# Fitting a helical minibinder to a Mor domain protein

The surface this binder covers is a patch of strands bordered by loops, on a Mor transcription activator domain-containing protein from Sphingomonas. The strands display a tyrosine and a valine alongside charged side chains, while a neighbouring loop offers a proline, a serine and a lysine.

Target sequence: MRTRHAPDLVELIGEAAFVRLAEAFGGTRLYIPSKLDPDHEIVEAVGKDAAILLVERLAPDVIKVPLAREIRARHYRARNWSNARIARALQITESGVEKLFRRVPDDAKSSPQLDMFR

Starting minibinder, 94 residues: MRFRELFEELYERLREARGESEEVKDRIVEEILRELFEEVERRGLGRGSREERRKEAFGDFSDYVHRRMRRRGVERPEDVIARMTRVFRRRFLQ

Predicted starting complex, target first:
């Protein structure tokens, strides 16, 4: 079994497809088959293009799909989801969501010192 | 080569080896894969280099094992596949 980190999978299939993969299979071991049927659960989860990339680069293999709560939380927040909605999607508390986003809330992107603390 | 016979041997030997060490289970898998690849060579199956034929046969057998174990309701077929992949890479790739 190969350990795959979330940033590597994001680079391979893109953030949106990776979020779909984590939503469907996060925290589980996923078999990447050498031959992919169009109705395979991976295709249904991430779409044909992303599934082809997984097969081409990884198959045959079993990967541990990360829960990737931080990446998913940021992805959902970028789509204007509330803390409550994010908490339900990640199956954590709203307090847990707040901890994931704990950082200086204001224009921190313009200050390198503030970024160093995140 | 008949994937069914090879699968049944793999399945029964791993089932009988419950509670045995990881090394014993790896040896079972290694012996099964060796038999697979000897059949590929004996029958001249596939195209390309020996390594290319082994990779294709391994992928086909891996897909077969995963499908068969899921049909039987094996709880963690991915653990078996992960072992097969690890053994294949260590013992059968150059």
């Amino acid at each position: 079994m190969r350990t795959r980190h979330a940033p590597d999978l994001v680079e391979l299939i893109g953030e949106a497809a990776f979020v779909r993969l984590a939503e469907a299979f996060g925290g589980t071991r996923l078999y990447i088959p050498s031959k992919l049927d169009p109705d395979h659960e991976i295709v249904e989860a991430v779409g044909k293009d992303a599934a082809i990339l997984l097969v081409e680069r990884l198959a045959p293999d079993v990967i541990k799909v990360p829960l990737a709560r931080e990446i998913r939380a940021r992805h959902y927040r970028a789509r204007n989801w509330s803390n409550a909605r994010i908490a339900r999607a990640l199956q954590i508390t709203e307090s847990g969501v707040e901890k994931l986003f704990r950082r200086v809330p204001d224009d921190a992107k313009s200050s390198p010192q503030l970024d160093m603390f995140r | 080569m008949r994937f069914r016979e090879l699968f049944e041997e793999l399945y029964e030997r791993l089932r009988e080896a419950r509670g045995e060490s990881e090394e014993v289970k790896d040896r079972i898998v290694e012996e099964i894969l060796r038999e697979l690849f000897e059949e590929v060579e004996r029958r001249g199956l596939g195209r390309g280099s020996r390594e290319e034929r082994r990779k294709e046969a391994f992928g086909d057998f891996s897909d077969y094992v995963h499908r068969r174990m899921r049909r039987r309701g094996v709880e963690r077929p991915e653990d078996v596949i992960a072992r097969m992949t690890r053994v294949f890479r260590r013992r059968f790739l150059q």

The binder's third helix lies against target Tyr31, Pro60 and the loop from Pro33 to Lys35, and reaches Glu41 in a target helix. Its fourth helix covers target strand residues Arg29, Tyr31, Asp61 and Val62, along with the target's N-terminus. All structures and binding effects here come from computation, not measurement. Each mutant is made from the running best and compared with it.

## The third helix and the target loop

The first mutant combines Ser62Asn and Arg70His, both in the third helix, and its predicted affinity is far lower. In the starting design, binder Ser62 hydrogen-bonds to target Tyr31 and rests against Pro60, while binder Arg70 forms a salt bridge with target Glu41. The mutant cannot be placed reliably on the target, so there are no new contacts to inspect, and neither edit can be singled out.

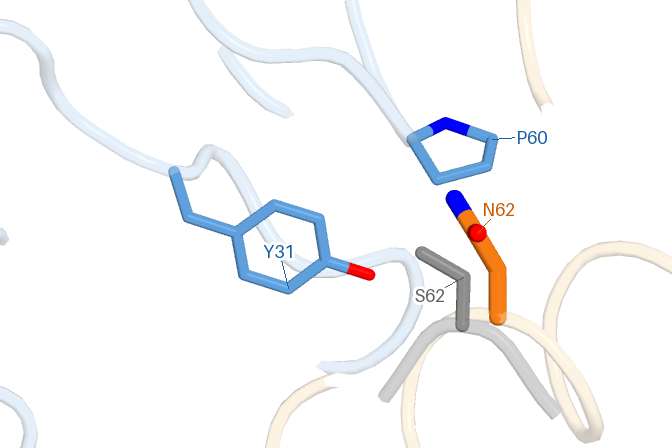
Ser62Asn, with the old side chain in gray, the new one in orange, and target Tyr31 and Pro60 in blue. These views use one predicted model apiece and draw its polar contacts as dashes; the discussion ignores those that don't recur across predictions.

Asp60Glu, in the same helix, leaves predicted affinity about the same. Binder Asp60 pairs with target Lys35, whereas the longer glutamate only brushes target Ser34. The salt bridge seems to contribute little, as is common when water competes for both charges. The starting design remains the running best.

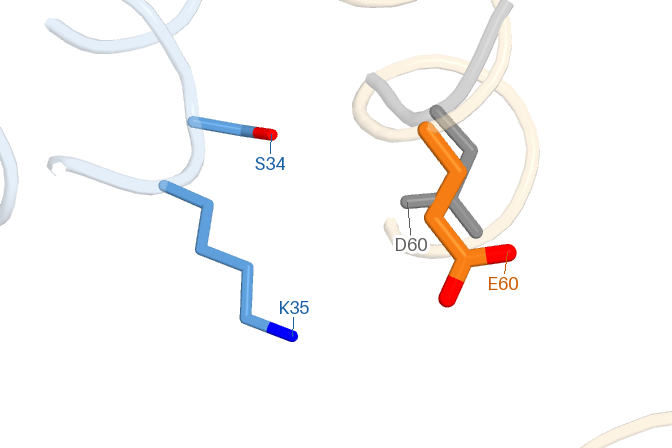
Asp60Glu beside target Ser34 and Lys35.

With Ser62Ala and Arg72Glu together, predicted affinity is higher. Alanine gives up the serine's hydrogen bond to target Tyr31 and its contact with Pro60, keeping just a light touch on the tyrosine. Binder position 72, farther along the third helix, has no lasting target contact with either side chain. Alanine's strong preference for helices may help, but the edits are not separated, so neither takes the credit. Both are carried forward.

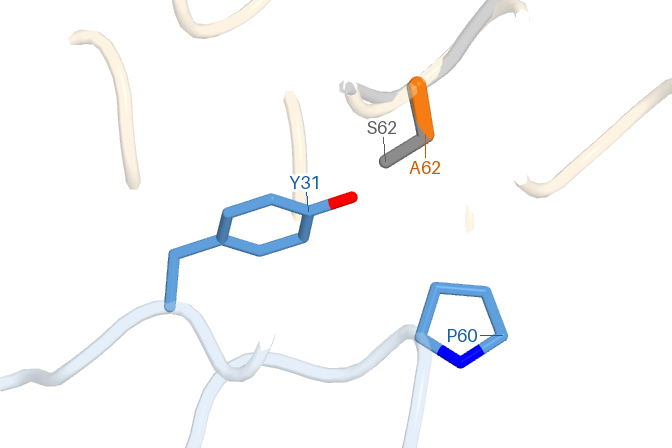
Ser62Ala with target Tyr31 and Pro60.

The next mutant pairs Lys55Arg with Asp63Lys, again in the third helix, and predicted affinity falls steeply. Binder Lys55 only grazes target Ala59. Binder Asp63, however, hydrogen-bonds to target Tyr31 and Ser34 and to the backbone of Ser34 and Lys35, while nestling against Pro33 and Ser34. A carboxylate can accept hydrogen bonds from backbone NH groups and a lysine side chain cannot, which makes Asp63Lys the likelier cause, though the mutant yields no dependable complex to confirm it.

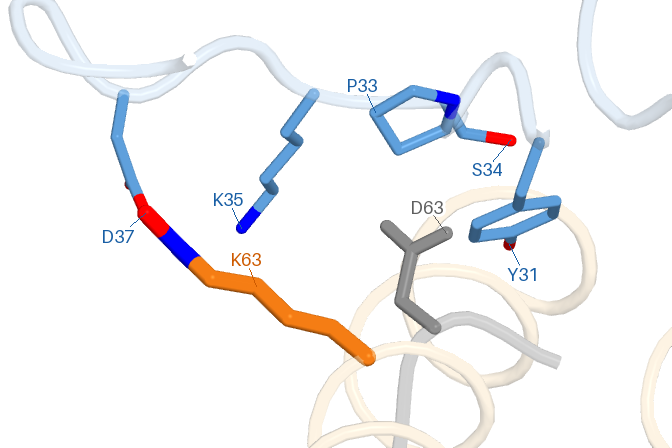
Asp63Lys among target Tyr31, Pro33, Ser34, Lys35 and Asp37.

Asp60Tyr lowers predicted affinity. The salt bridge to target Lys35 gives way to a glancing contact with Ser34. Glutamate makes the same exchange without penalty, so the contacts do not explain this result; perhaps a bulky ring is awkward beside the loop.

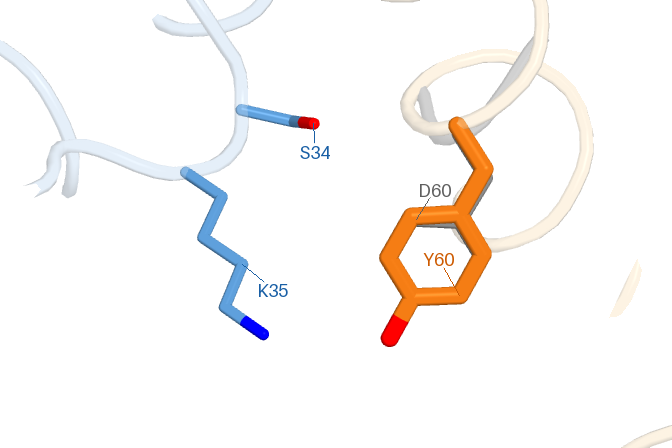
Asp60Tyr next to target Ser34 and Lys35.

Combining Asp63Glu with Arg70Lys gives much lower predicted affinity. In the running best, binder Asp63 holds the target loop, while Arg70 makes only marginal contact with target Glu41. Both edits preserve charge, yet no trustworthy binding arrangement emerges. This suggests that side-chain shape matters at one position at least.

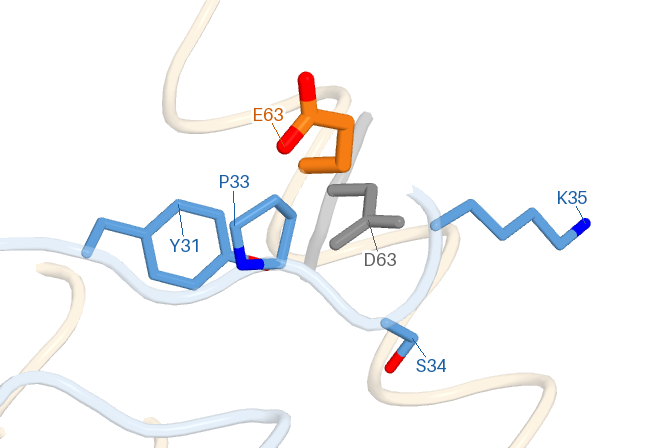
Asp63Glu with target Tyr31, Pro33, Ser34 and Lys35.

## Both helices around target Tyr31

Ile81Ala, in the fourth helix, raises predicted affinity. The isoleucine lies against target Tyr31 and Val62, and alanine keeps only the Tyr31 contact. Losing a contact does not itself explain a gain, but a smaller side chain may let the helix settle more comfortably on the strands, or may stabilize the helix. This mutant becomes the running best.

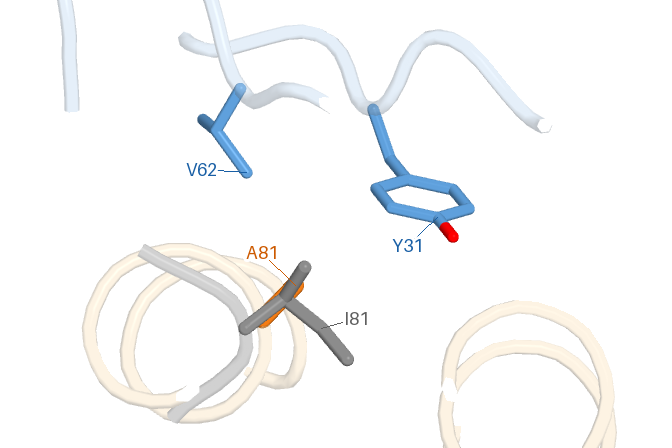
Ile81Ala facing target Tyr31 and Val62.

For Asp63Glu on its own, predicted affinity is far lower. The aspartate's hydrogen bonds to target Tyr31 and the loop have no counterpart to examine, because the mutant's placement is uncertain. Glutamate is longer by a single methylene, probably enough to carry the carboxylate past its partners. This edit could by itself account for the earlier loss alongside Arg70Lys.

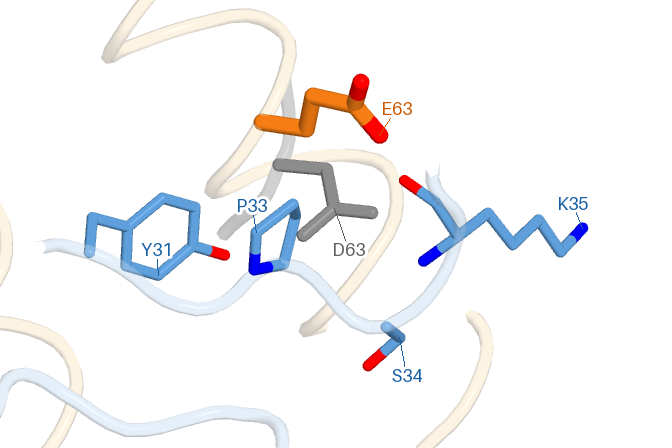
Asp63Glu beside target Tyr31 and the stretch from Pro33 to Lys35.

Asp63Leu also sends predicted affinity sharply lower, and no convincing complex is found. Leucine branches at the same carbon as aspartate, but its side chain cannot hydrogen-bond to the backbone of target Ser34 and Lys35. Similar shape without polarity appears to serve no better than the same charge with extra length.

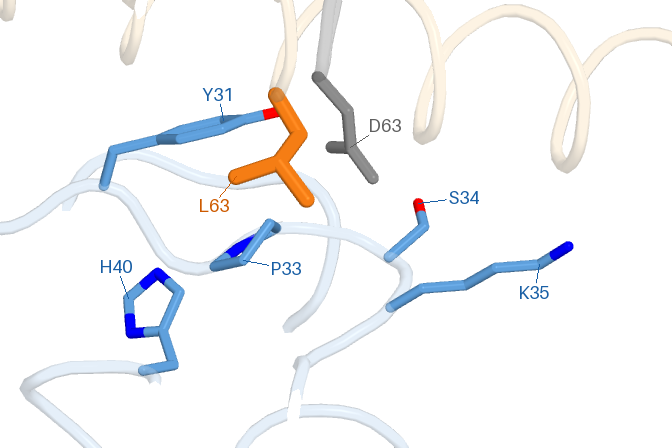
Asp63Leu among target Tyr31, Pro33, Ser34, Lys35 and His40.

Thr85Ile, a turn beyond binder Ala81, gives higher predicted affinity. Threonine only skims target Pro60 and Asp61, whereas isoleucine sits firmly against Asp61. Its larger nonpolar surface plausibly fills this space better, and it suits a helix better too. Elsewhere, hydrogen bonds to target Ser34 from the binder's Gly59 backbone and Asp63 side chain disappear, although Asp63 keeps its hold on the loop backbone. The edit joins the running best.

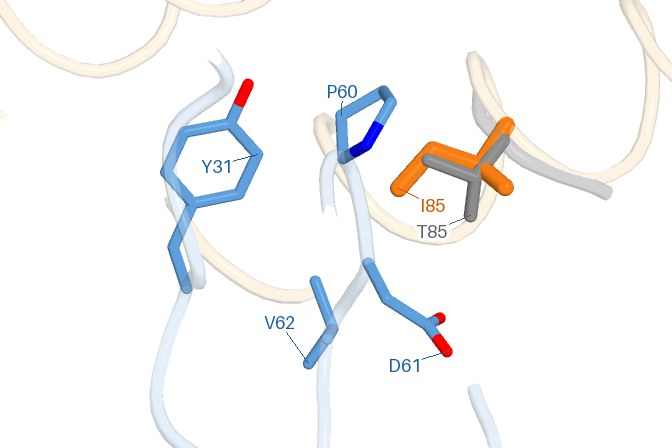
Thr85Ile with target Tyr31, Pro60, Asp61 and Val62.

## Side chains facing target Lys35, Tyr31 and Arg29

On this new background, Asp60Glu makes no appreciable difference to predicted affinity. This time glutamate preserves the salt bridge with target Lys35. The outcome is thus alike whether the bridge survives or breaks, a further sign that it matters little. The running best keeps Asp60.

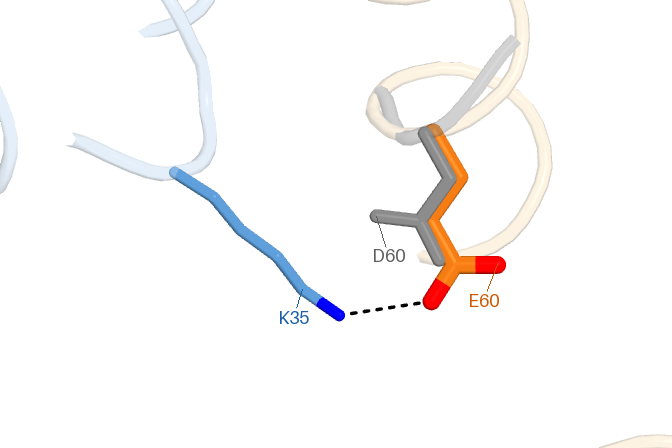
Asp60Glu and target Lys35.

His66Gln, in the third helix, brings predicted affinity lower. Both side chains lie against target Tyr31, so the difference may be in the quality of the contact. A flat, rigid imidazole ring probably complements the tyrosine better than a flexible glutamine does.

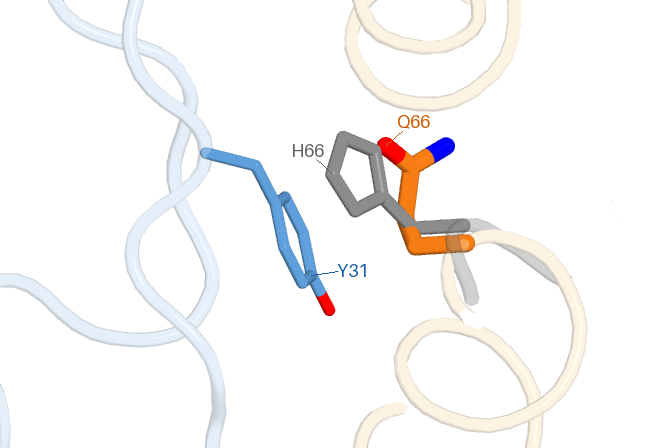
His66Gln beside target Tyr31.

After Asp79His, in the fourth helix, predicted affinity is essentially unchanged. The aspartate forms a salt bridge with target Arg29, while histidine finds no stable partner on the target. This charge pair also looks dispensable, but removing it gains nothing, and the edit is not kept.

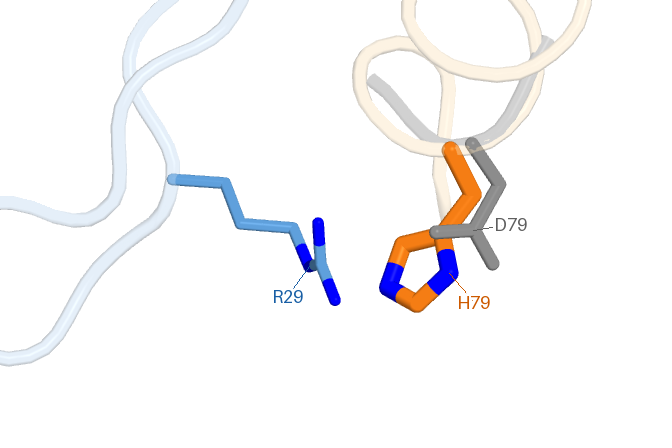
Asp79His near target Arg29.

Asp63Pro produces a large drop in predicted affinity. Proline still touches target Pro33, but the hydrogen bonds to Tyr31 and the loop backbone are gone. The fourth helix is affected too: binder Ile85 gains contact with target Tyr31, while binder Ala82 loses target Met1 and binder Arg89 loses its salt bridge to target Asp61. Losing the carboxylate, perhaps with some distortion of the helix, seems to shift how the binder sits.

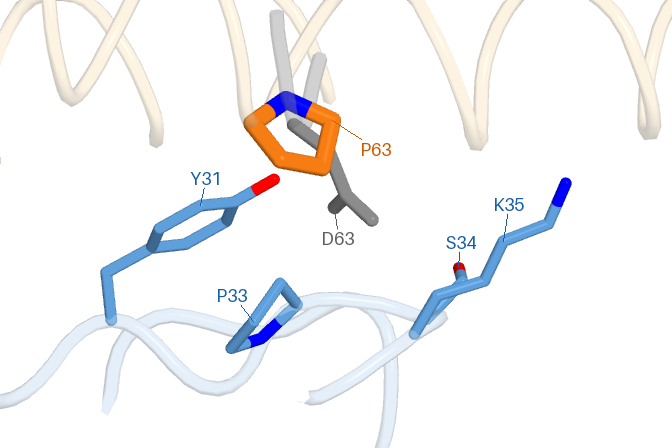
Asp63Pro with target Tyr31, Pro33, Ser34 and Lys35.

With Asp60Pro, predicted affinity holds about level. Proline trades the salt bridge with target Lys35 for a faint contact with Ser34, and binder Gly59 and Asp63 regain their hydrogen bonds to that serine. These changes may offset one another, or each may be worth little. The running best stays as it is.

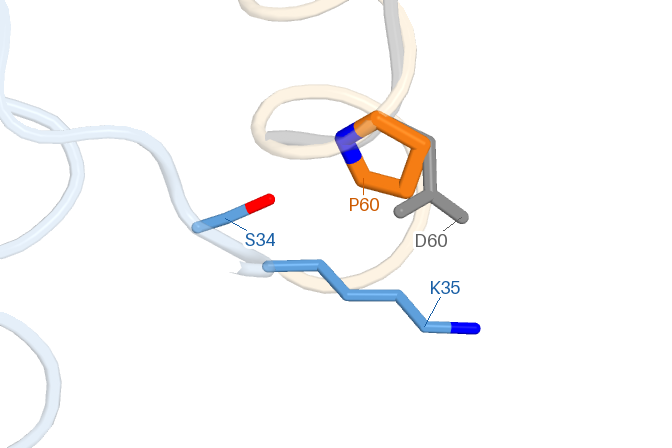
Asp60Pro next to target Ser34 and Lys35.

Ala62Gln results in lower predicted affinity. Glutamine presses against target Tyr31, which alanine hardly reaches, so added contact is no guarantee of a gain. A reasonable inference is that binder position 62 needs a small side chain to let the helix approach closely. That would also fit the earlier paired mutants containing asparagine and alanine here.

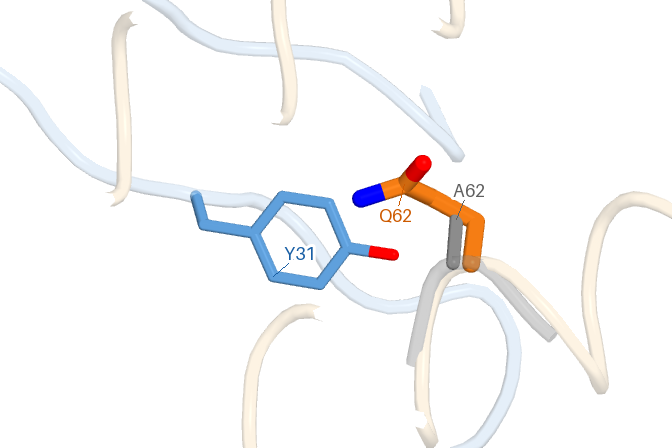
Ala62Gln facing target Tyr31.

## Arginines at the rim and beyond

Arg70Ser leaves predicted affinity roughly where it is. In the running best, this third-helix arginine forms a salt bridge with target Glu41, and the short serine makes no persistent target contact. The bridge appears optional, though there is no gain to carry forward.

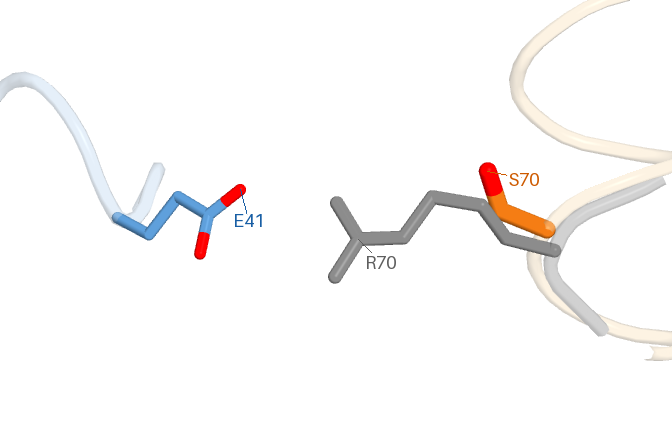
Arg70Ser and target Glu41.

Arg43Glu reverses a charge in the binder's second helix, with little effect on predicted affinity. Neither side chain engages the target in a sustained way, consistent with a position outside the interface. The edit is not retained.

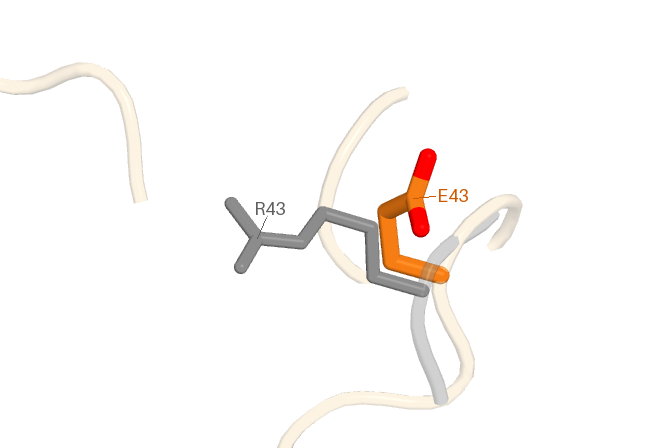
Arg43Glu, with no target residue near enough to be drawn.

For Arg70Leu, predicted affinity is again comparable to that of the running best, which keeps its arginine. Leucine loses the salt bridge to target Glu41 and establishes nothing in its place. Since both serine and leucine are tolerated, Ser62Asn looks the likelier source of the first mutant's loss, although Arg70His is never tested alone.

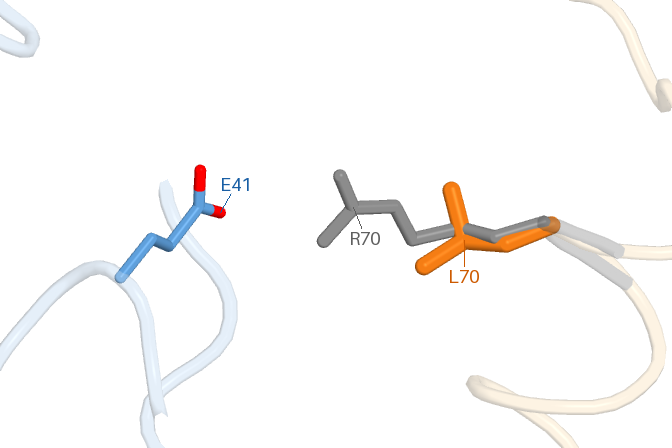
Arg70Leu and target Glu41.

## The interface as a whole

The best design overall is the mutant produced by Thr85Ile, which also carries Ser62Ala, Arg72Glu and Ile81Ala. Its predicted affinity is far higher than that of the starting design, and its interface is modelled with confidence.

Final sequence: MRFRELFEELYERLREARGESEEVKDRIVEEILRELFEEVERRGLGRGSREERRKEAFGDFADYVHRRMRREGVERPEDVAARMIRVFRRRFLQ

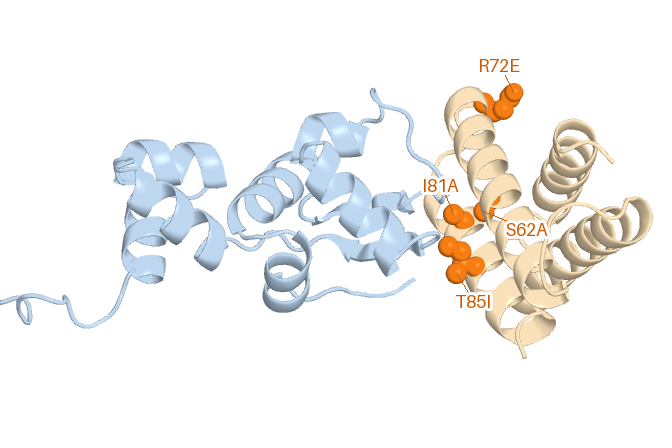
The final complex, with the target in pale blue, the binder in pale orange, and side chains that differ from the start as orange spheres.

Above all, the predictions favor an aspartate at binder position 63, where it hydrogen-bonds to target Tyr31 and the backbone of Ser34 and Lys35. Around target Tyr31, they favor histidine over glutamine at binder position 66 and small side chains at 62 and 81, with alanine the best tried at each. At position 85 they prefer a nonpolar isoleucine, set against target Asp61, to threonine. Binder Phe58, Glu78, Ala82 and Arg89 also contact the target, but their importance is untested.

The salt bridges from binder positions 60, 70 and 79 can each be given up at little predicted cost. What the predictions advise against is replacing Asp63, even with glutamate, crowding target Tyr31 from position 62 or 81, and placing a tyrosine at position 60.